Mutating a nanobody against a nuclear transport factor 2 family protein

The starting design is a nanobody that lies against a largely helical, nonpolar patch of a nuclear transport factor 2 family protein from a Chloroflexota bacterium. All structures and binding outcomes here are computed rather than measured.

Target: MTATTALLEAADQFAQDLISNNIAGLMPVFTPVGIGQAMALQAQPDSAEGSESFEIEDQGDNLLHITFRGPESAGGDGTIFTQWVEVEGLWKVDAIGRVE

Starting nanobody: QVQLQESGGGLVQAGGSLRLSCAASGRIFSDEIMAWFRQTPGKEREFVAAIDLPLGRTLYADSVKGRLTISRGNAKNTVSLQMNVLKPDDTAVYYCAALEDVDNKATVYWGQGTQVTVSS

Numbering runs sequentially along each chain, not by an antibody scheme. From CDR1, the first binding loop, Ile33 rests on target Ile23 and Met27, and Ala35 on target Met39. Framework Phe37 covers target Gly36 and Met39, while Phe47 joins CDR2's Leu59 on target Pro32 and Ile35. Also in CDR2, Asp52 meets target Met27, and Arg57 lies on target Pro28 and hydrogen bonds to the backbone of target Ala24. In CDR3, Leu99, Lys105 and Val108 touch target Ile23, Glu49 and Met39, respectively.

Each step mutates the nanobody and is compared with the reference, the best design so far.

Step 1, R57K/K105N, is predicted to impair binding. No reliable pose emerges. Lysine lacks the broad hydrogen-bonding group that Arg57 offers the target backbone, and asparagine has neither the reach nor the charge of Lys105 beside target Glu49. Either could be responsible, and the starting design remains the reference.

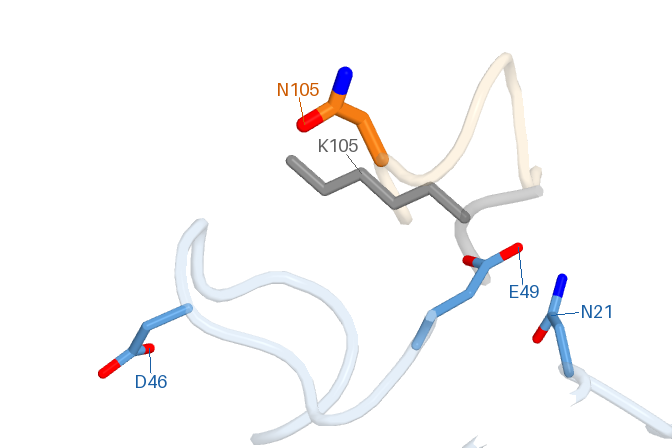
K105N beside target Asn21, Asp46 and Glu49, with the old side chain gray, the new one orange and target residues blue. The close-ups each come from a single predicted structure, whose polar contacts are dashed; only those that persist from model to model count as bonds in the text.

With D101N/T107D in step 2, computed binding goes down. In the reference, Asp101 only grazes target Asn21 and Ile23, and Thr107 target Gln42. The pair moves a negative charge along CDR3 and leaves the placement of the nanobody uncertain. Such faint original contacts do not explain the loss, and both mutations are dropped.

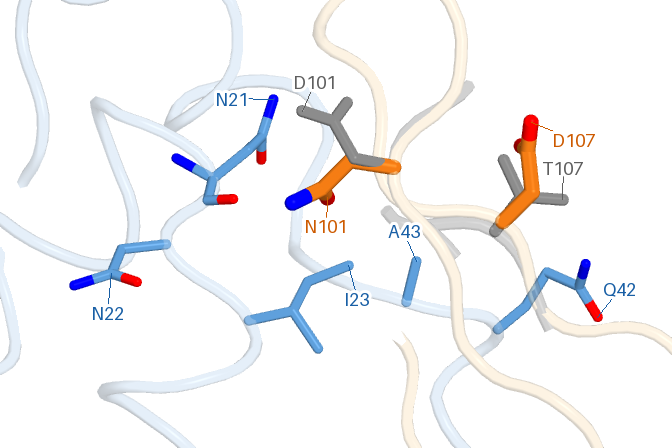
D101N/T107D laid onto the earlier design's pose, near target Asn21, Ile23 and Gln42.

Step 3 tests D101E, and predicted binding is essentially unchanged. The longer side chain brings its negative charge close to that of target Glu49, while the backbone of nanobody Lys105 gains a hydrogen bond to the same residue. Repulsion and bond may roughly cancel. Asp101 stays.

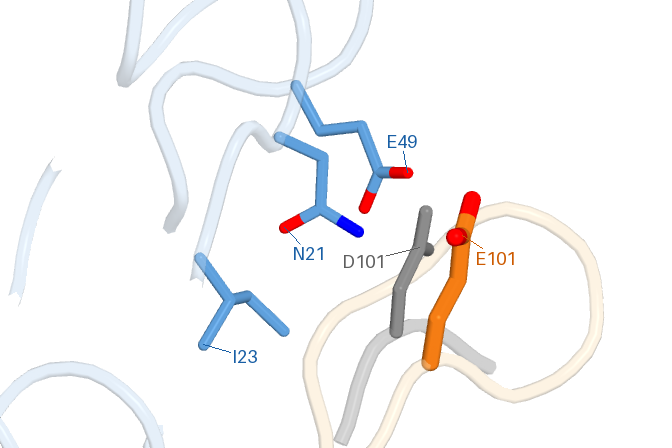
D101E with target Asn21, Ile23 and Glu49.

In step 4, A35F/N104H, predicted binding is reduced. Ala35 had fitted against target Met39, whereas Asn104 in CDR3 only brushed target Asn21 and Glu49. The variant has no dependable pose. A phenyl ring may be too large for a space that held a methyl group, though the histidine could also contribute. Neither is kept.

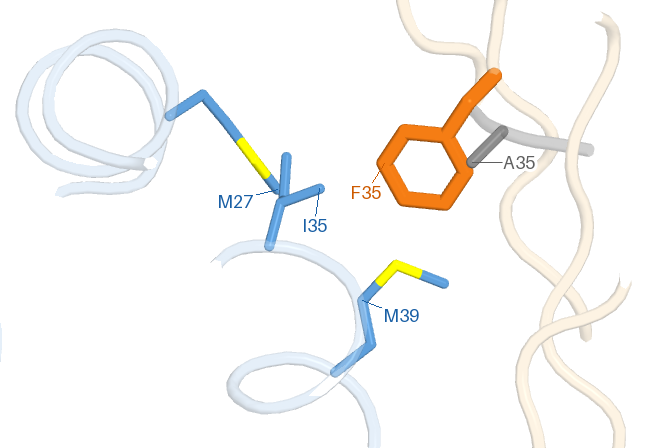
A35F with target Met27, Ile35 and Met39.

Step 5, A106L, is predicted to improve binding greatly. Ala106 in CDR3 scarcely reached target Asn21 and Gln42. Leucine now packs against target Asn21 and Ile23, and nanobody Val108 picks up a contact with target Gln42. The larger side chain probably fills vacant space and shields the nonpolar isoleucine from water. This variant becomes the reference.

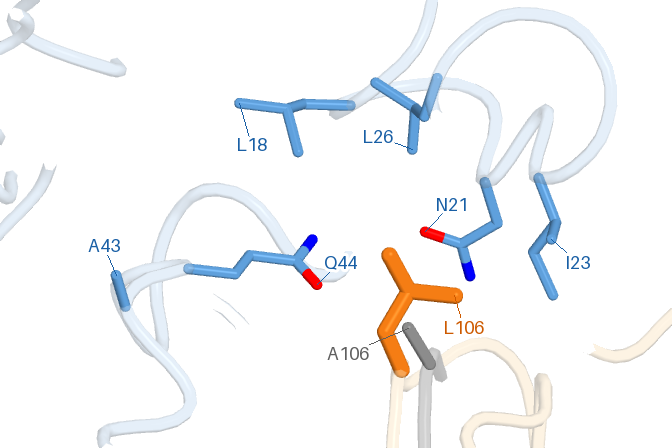
A106L among target Leu18, Asn21, Ile23 and Leu26.

Computed binding goes down sharply with I33P in step 6. Isoleucine had spanned target Ile23 and Met27, and with proline the complex cannot be modelled with confidence. Proline reaches less far, restricts the backbone and lacks an amide hydrogen, so both the packing and the shape of CDR1 may suffer. Ile33 is retained.

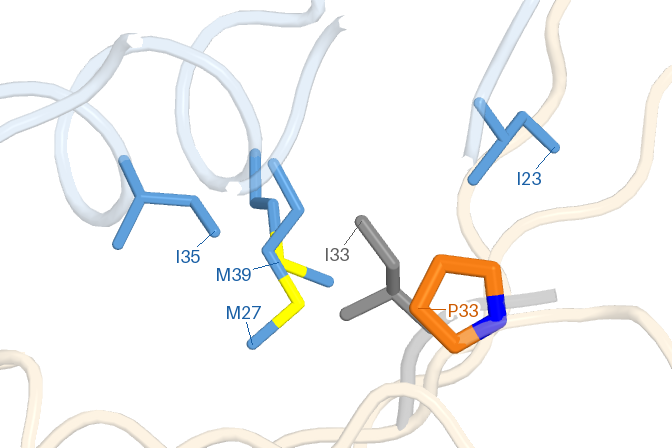
I33P laid onto the earlier design's pose, facing target Ile23, Met27, Ile35 and Met39.

For D52E/V108T, step 7, predicted binding is improved. Glu52, one carbon longer than aspartate, keeps target Met27 and also reaches target Ala24. Threonine is shaped like valine but carries a hydroxyl, and Thr108 hydrogen bonds to the backbone of target Met39 while still resting on that residue, although the Gln42 contact goes. Nanobody Ile33 now touches Met39 as well. Either mutation may account for the gain, and both join Leu106 in the new reference.

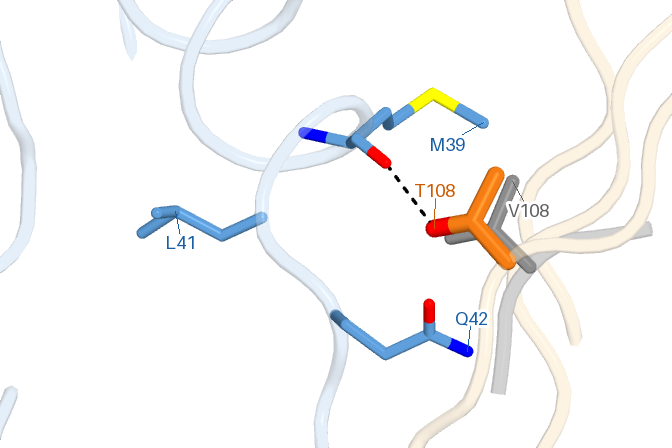
V108T beside target Met39, Leu41 and Gln42.

Step 8, K105R, leaves computed binding about where it was. Like lysine, arginine is long and positive and lies against target Glu49. It adds a contact with target Pro45, apparently of little value, and the reference keeps Lys105.

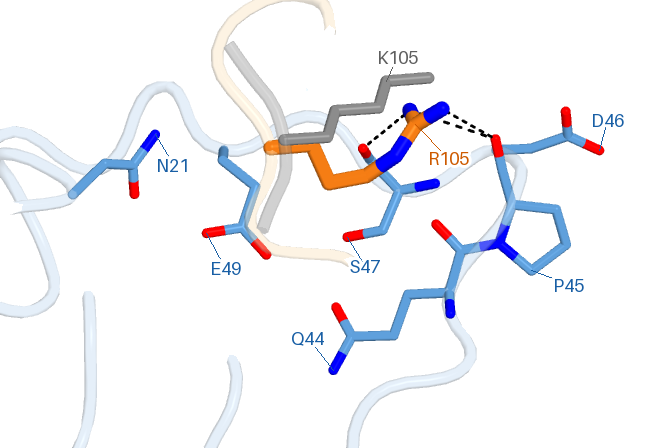
K105R near target Pro45, Asp46 and Glu49.

N104G/K105R in step 9 also makes no real difference to predicted binding. In the reference, Asn104 hydrogen bonds to target Asn21 through its own backbone, and glycine preserves that bond. Arg105 here leaves target Glu49 and only skims target Asn21, Ser47 and Ala48, which suggests that packing on Glu49 is dispensable. The pair is not adopted.

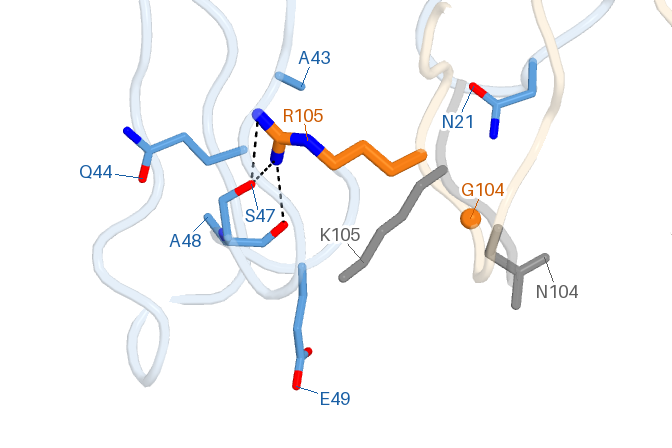
N104G/K105R with target Asn21, Ser47, Ala48 and Glu49.

Step 10 takes N104G alone, and computed binding holds steady. The bond to target Asn21 survives, as expected for an interaction that needs no side chain at position 104. Nanobody Glu52 slips off target Ala24 at no evident cost. The reference stands.

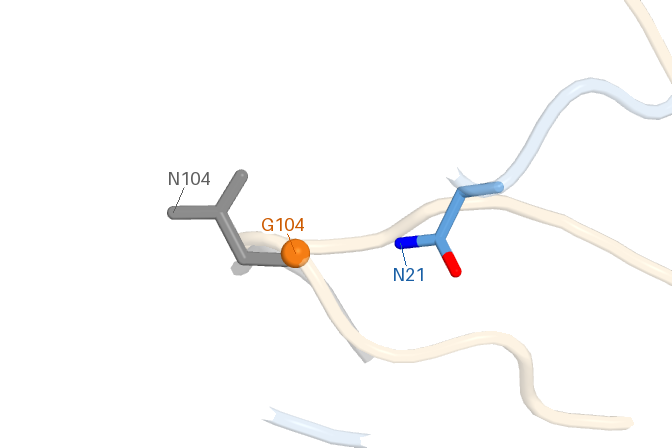
N104G next to target Asn21.

K105G, step 11, is predicted to impair binding. Glycine gives up target Glu49 and makes only glancing contact with target Asn21 and Asp46, while nanobody Glu52 loses target Met27. Since arginine was tolerated even away from Glu49, the cause may be a floppier loop or the loss of positive charge near an acidic stretch of the target. Lys105 stays.

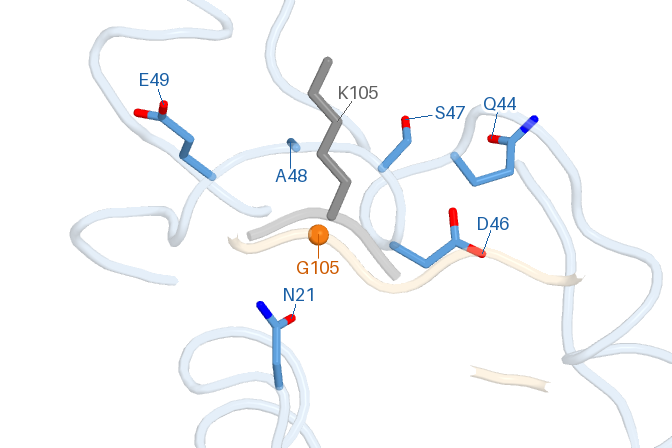
K105G near target Asn21, Asp46 and Glu49.

In step 12, L59R, predicted binding is greatly reduced. Leucine had covered target Pro32 and Ile35. Arginine keeps Ile35 and hydrogen bonds to the backbone of target Met27 and Phe30, but leaves Pro32. Nanobody Ile33, Glu52 and Arg57 also lose their contacts with target Met39, Ala24 and Pro28, respectively. The new bonds seem poor payment for disturbed packing and a charge on a nonpolar surface, so the mutation is discarded.

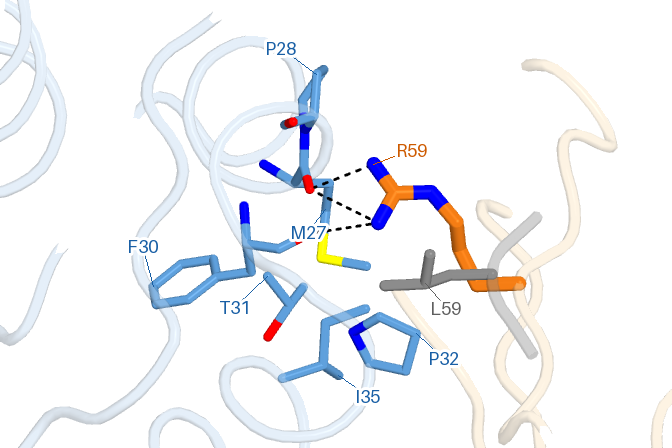
L59R with target Met27, Phe30, Pro32 and Ile35.

Step 13 combines L55K/L59F, and computed binding goes down steeply. Position 55 in CDR2 hardly touches target Ala24 as either leucine or lysine. Phe59 moves from target Pro32 and Ile35 to target Met27 and Pro28, while nanobody Ile33 loses Met39 and Glu52 loses Met27. The lysine cannot be ruled out, but together with step 12 this suggests that position 59 needs leucine's size and shape as well as its nonpolar character. Both leucines remain.

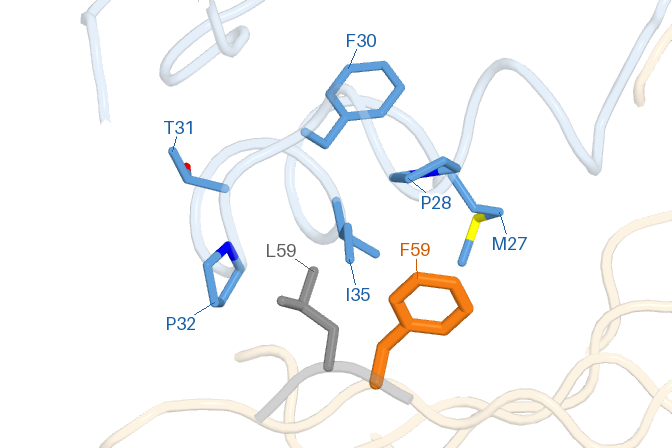
L59F with target Met27, Pro28, Pro32 and Ile35.

I33T in step 14 is predicted to impair binding severely. In the reference, Ile33 touches target Ile23, Met27, Ile35 and Met39, whereas the smaller, more polar threonine holds only Met27. Nanobody Leu99 gains a contact with Ile23, evidently too little to compensate. As with proline, a shorter residue seems unable to bridge this nonpolar cluster, and isoleucine is kept.

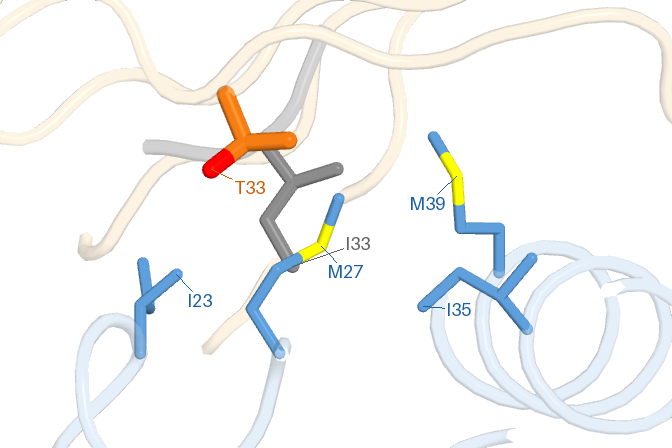
I33T facing target Ile23, Met27, Ile35 and Met39.

With A98L/N104Q in step 15, predicted binding is reduced. Position 98 in CDR3 remains almost out of reach of target Met39, and Gln104 keeps the backbone hydrogen bond to target Asn21. The contacts therefore do not explain the result, and the reference is unaltered.

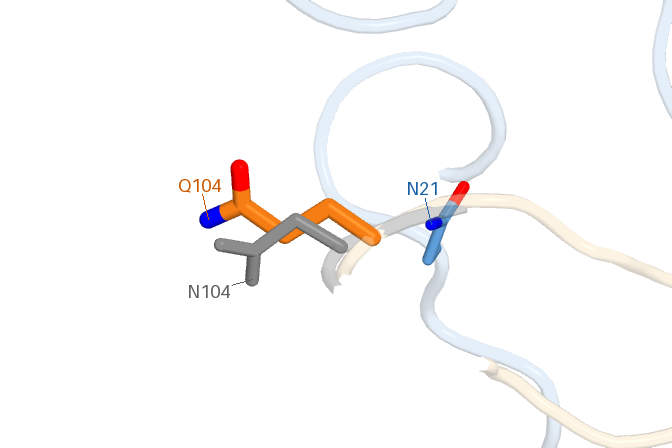
N104Q next to target Asn21.

Step 16 is E52T, and computed binding goes down. Threonine still meets target Met27 but falls short of target Ala24. Nanobody Arg57 gains a contact with Met27 and loses its hydrogen bond to the Ala24 backbone. Because the Glu52 contact with Ala24 went harmlessly in step 10, the lost bond is the likelier cause, and glutamate may help hold the oppositely charged arginine in place. Glu52 stays.

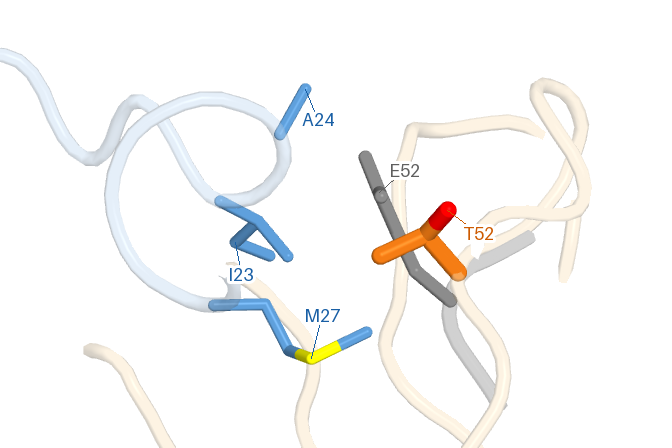
E52T with target Ile23, Ala24 and Met27.

Step 17, A35L, is predicted to impair binding substantially. Leucine keeps alanine's contact with target Met39 and adds target Ile35, but nanobody Ile33 loses Met39 and Phe47 loses target Gly36. The extra bulk probably pries neighboring contacts apart, consistent with the phenylalanine variant of step 4. Ala35 is retained.

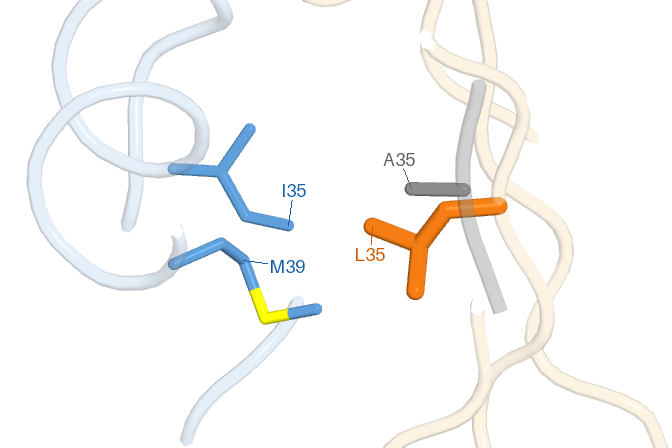
A35L against target Ile35 and Met39.

The best design overall is the reference from step 7, carrying D52E/A106L/V108T. Its modelled interface is confident, and its predicted binding is far better than that of the start.

Final nanobody: QVQLQESGGGLVQAGGSLRLSCAASGRIFSDEIMAWFRQTPGKEREFVAAIELPLGRTLYADSVKGRLTISRGNAKNTVSLQMNVLKPDDTAVYYCAALEDVDNKLTTYWGQGTQVTVSS

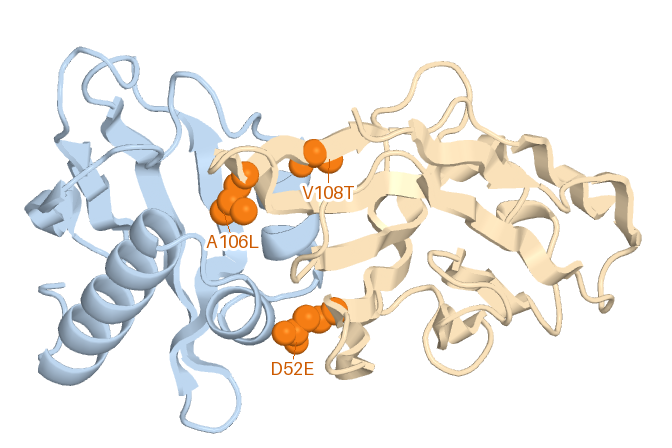
The whole final complex, with the target pale blue, the nanobody pale orange and the side chains that differ from the start as orange spheres.

The predictions favor close nonpolar packing over target Ile23, Met27, Pro32, Ile35 and Met39. On the nanobody, that means isoleucine at 33 to bridge the cluster, a small alanine at 35, leucine at 59, and leucine at 106 against target Asn21 and Ile23, the clearest single gain. Phe37 and Phe47 complete this surface, though neither was varied.

Around that core, the favored design makes hydrogen bonds from Arg57 and Thr108 to the backbone of target Ala24 and Met39, and from Asp101 and the backbone of residue 104 to target Asn21. Glutamate is preferred to threonine at 52, position 105 accepts lysine or arginine, and position 104 can do without a side chain. The predictions disfavor shortening residue 33, enlarging residue 35, placing a charge or probably an aromatic ring at 59, and putting glycine at 105. On this target, a new contact appears worthwhile only when it leaves the central packing intact.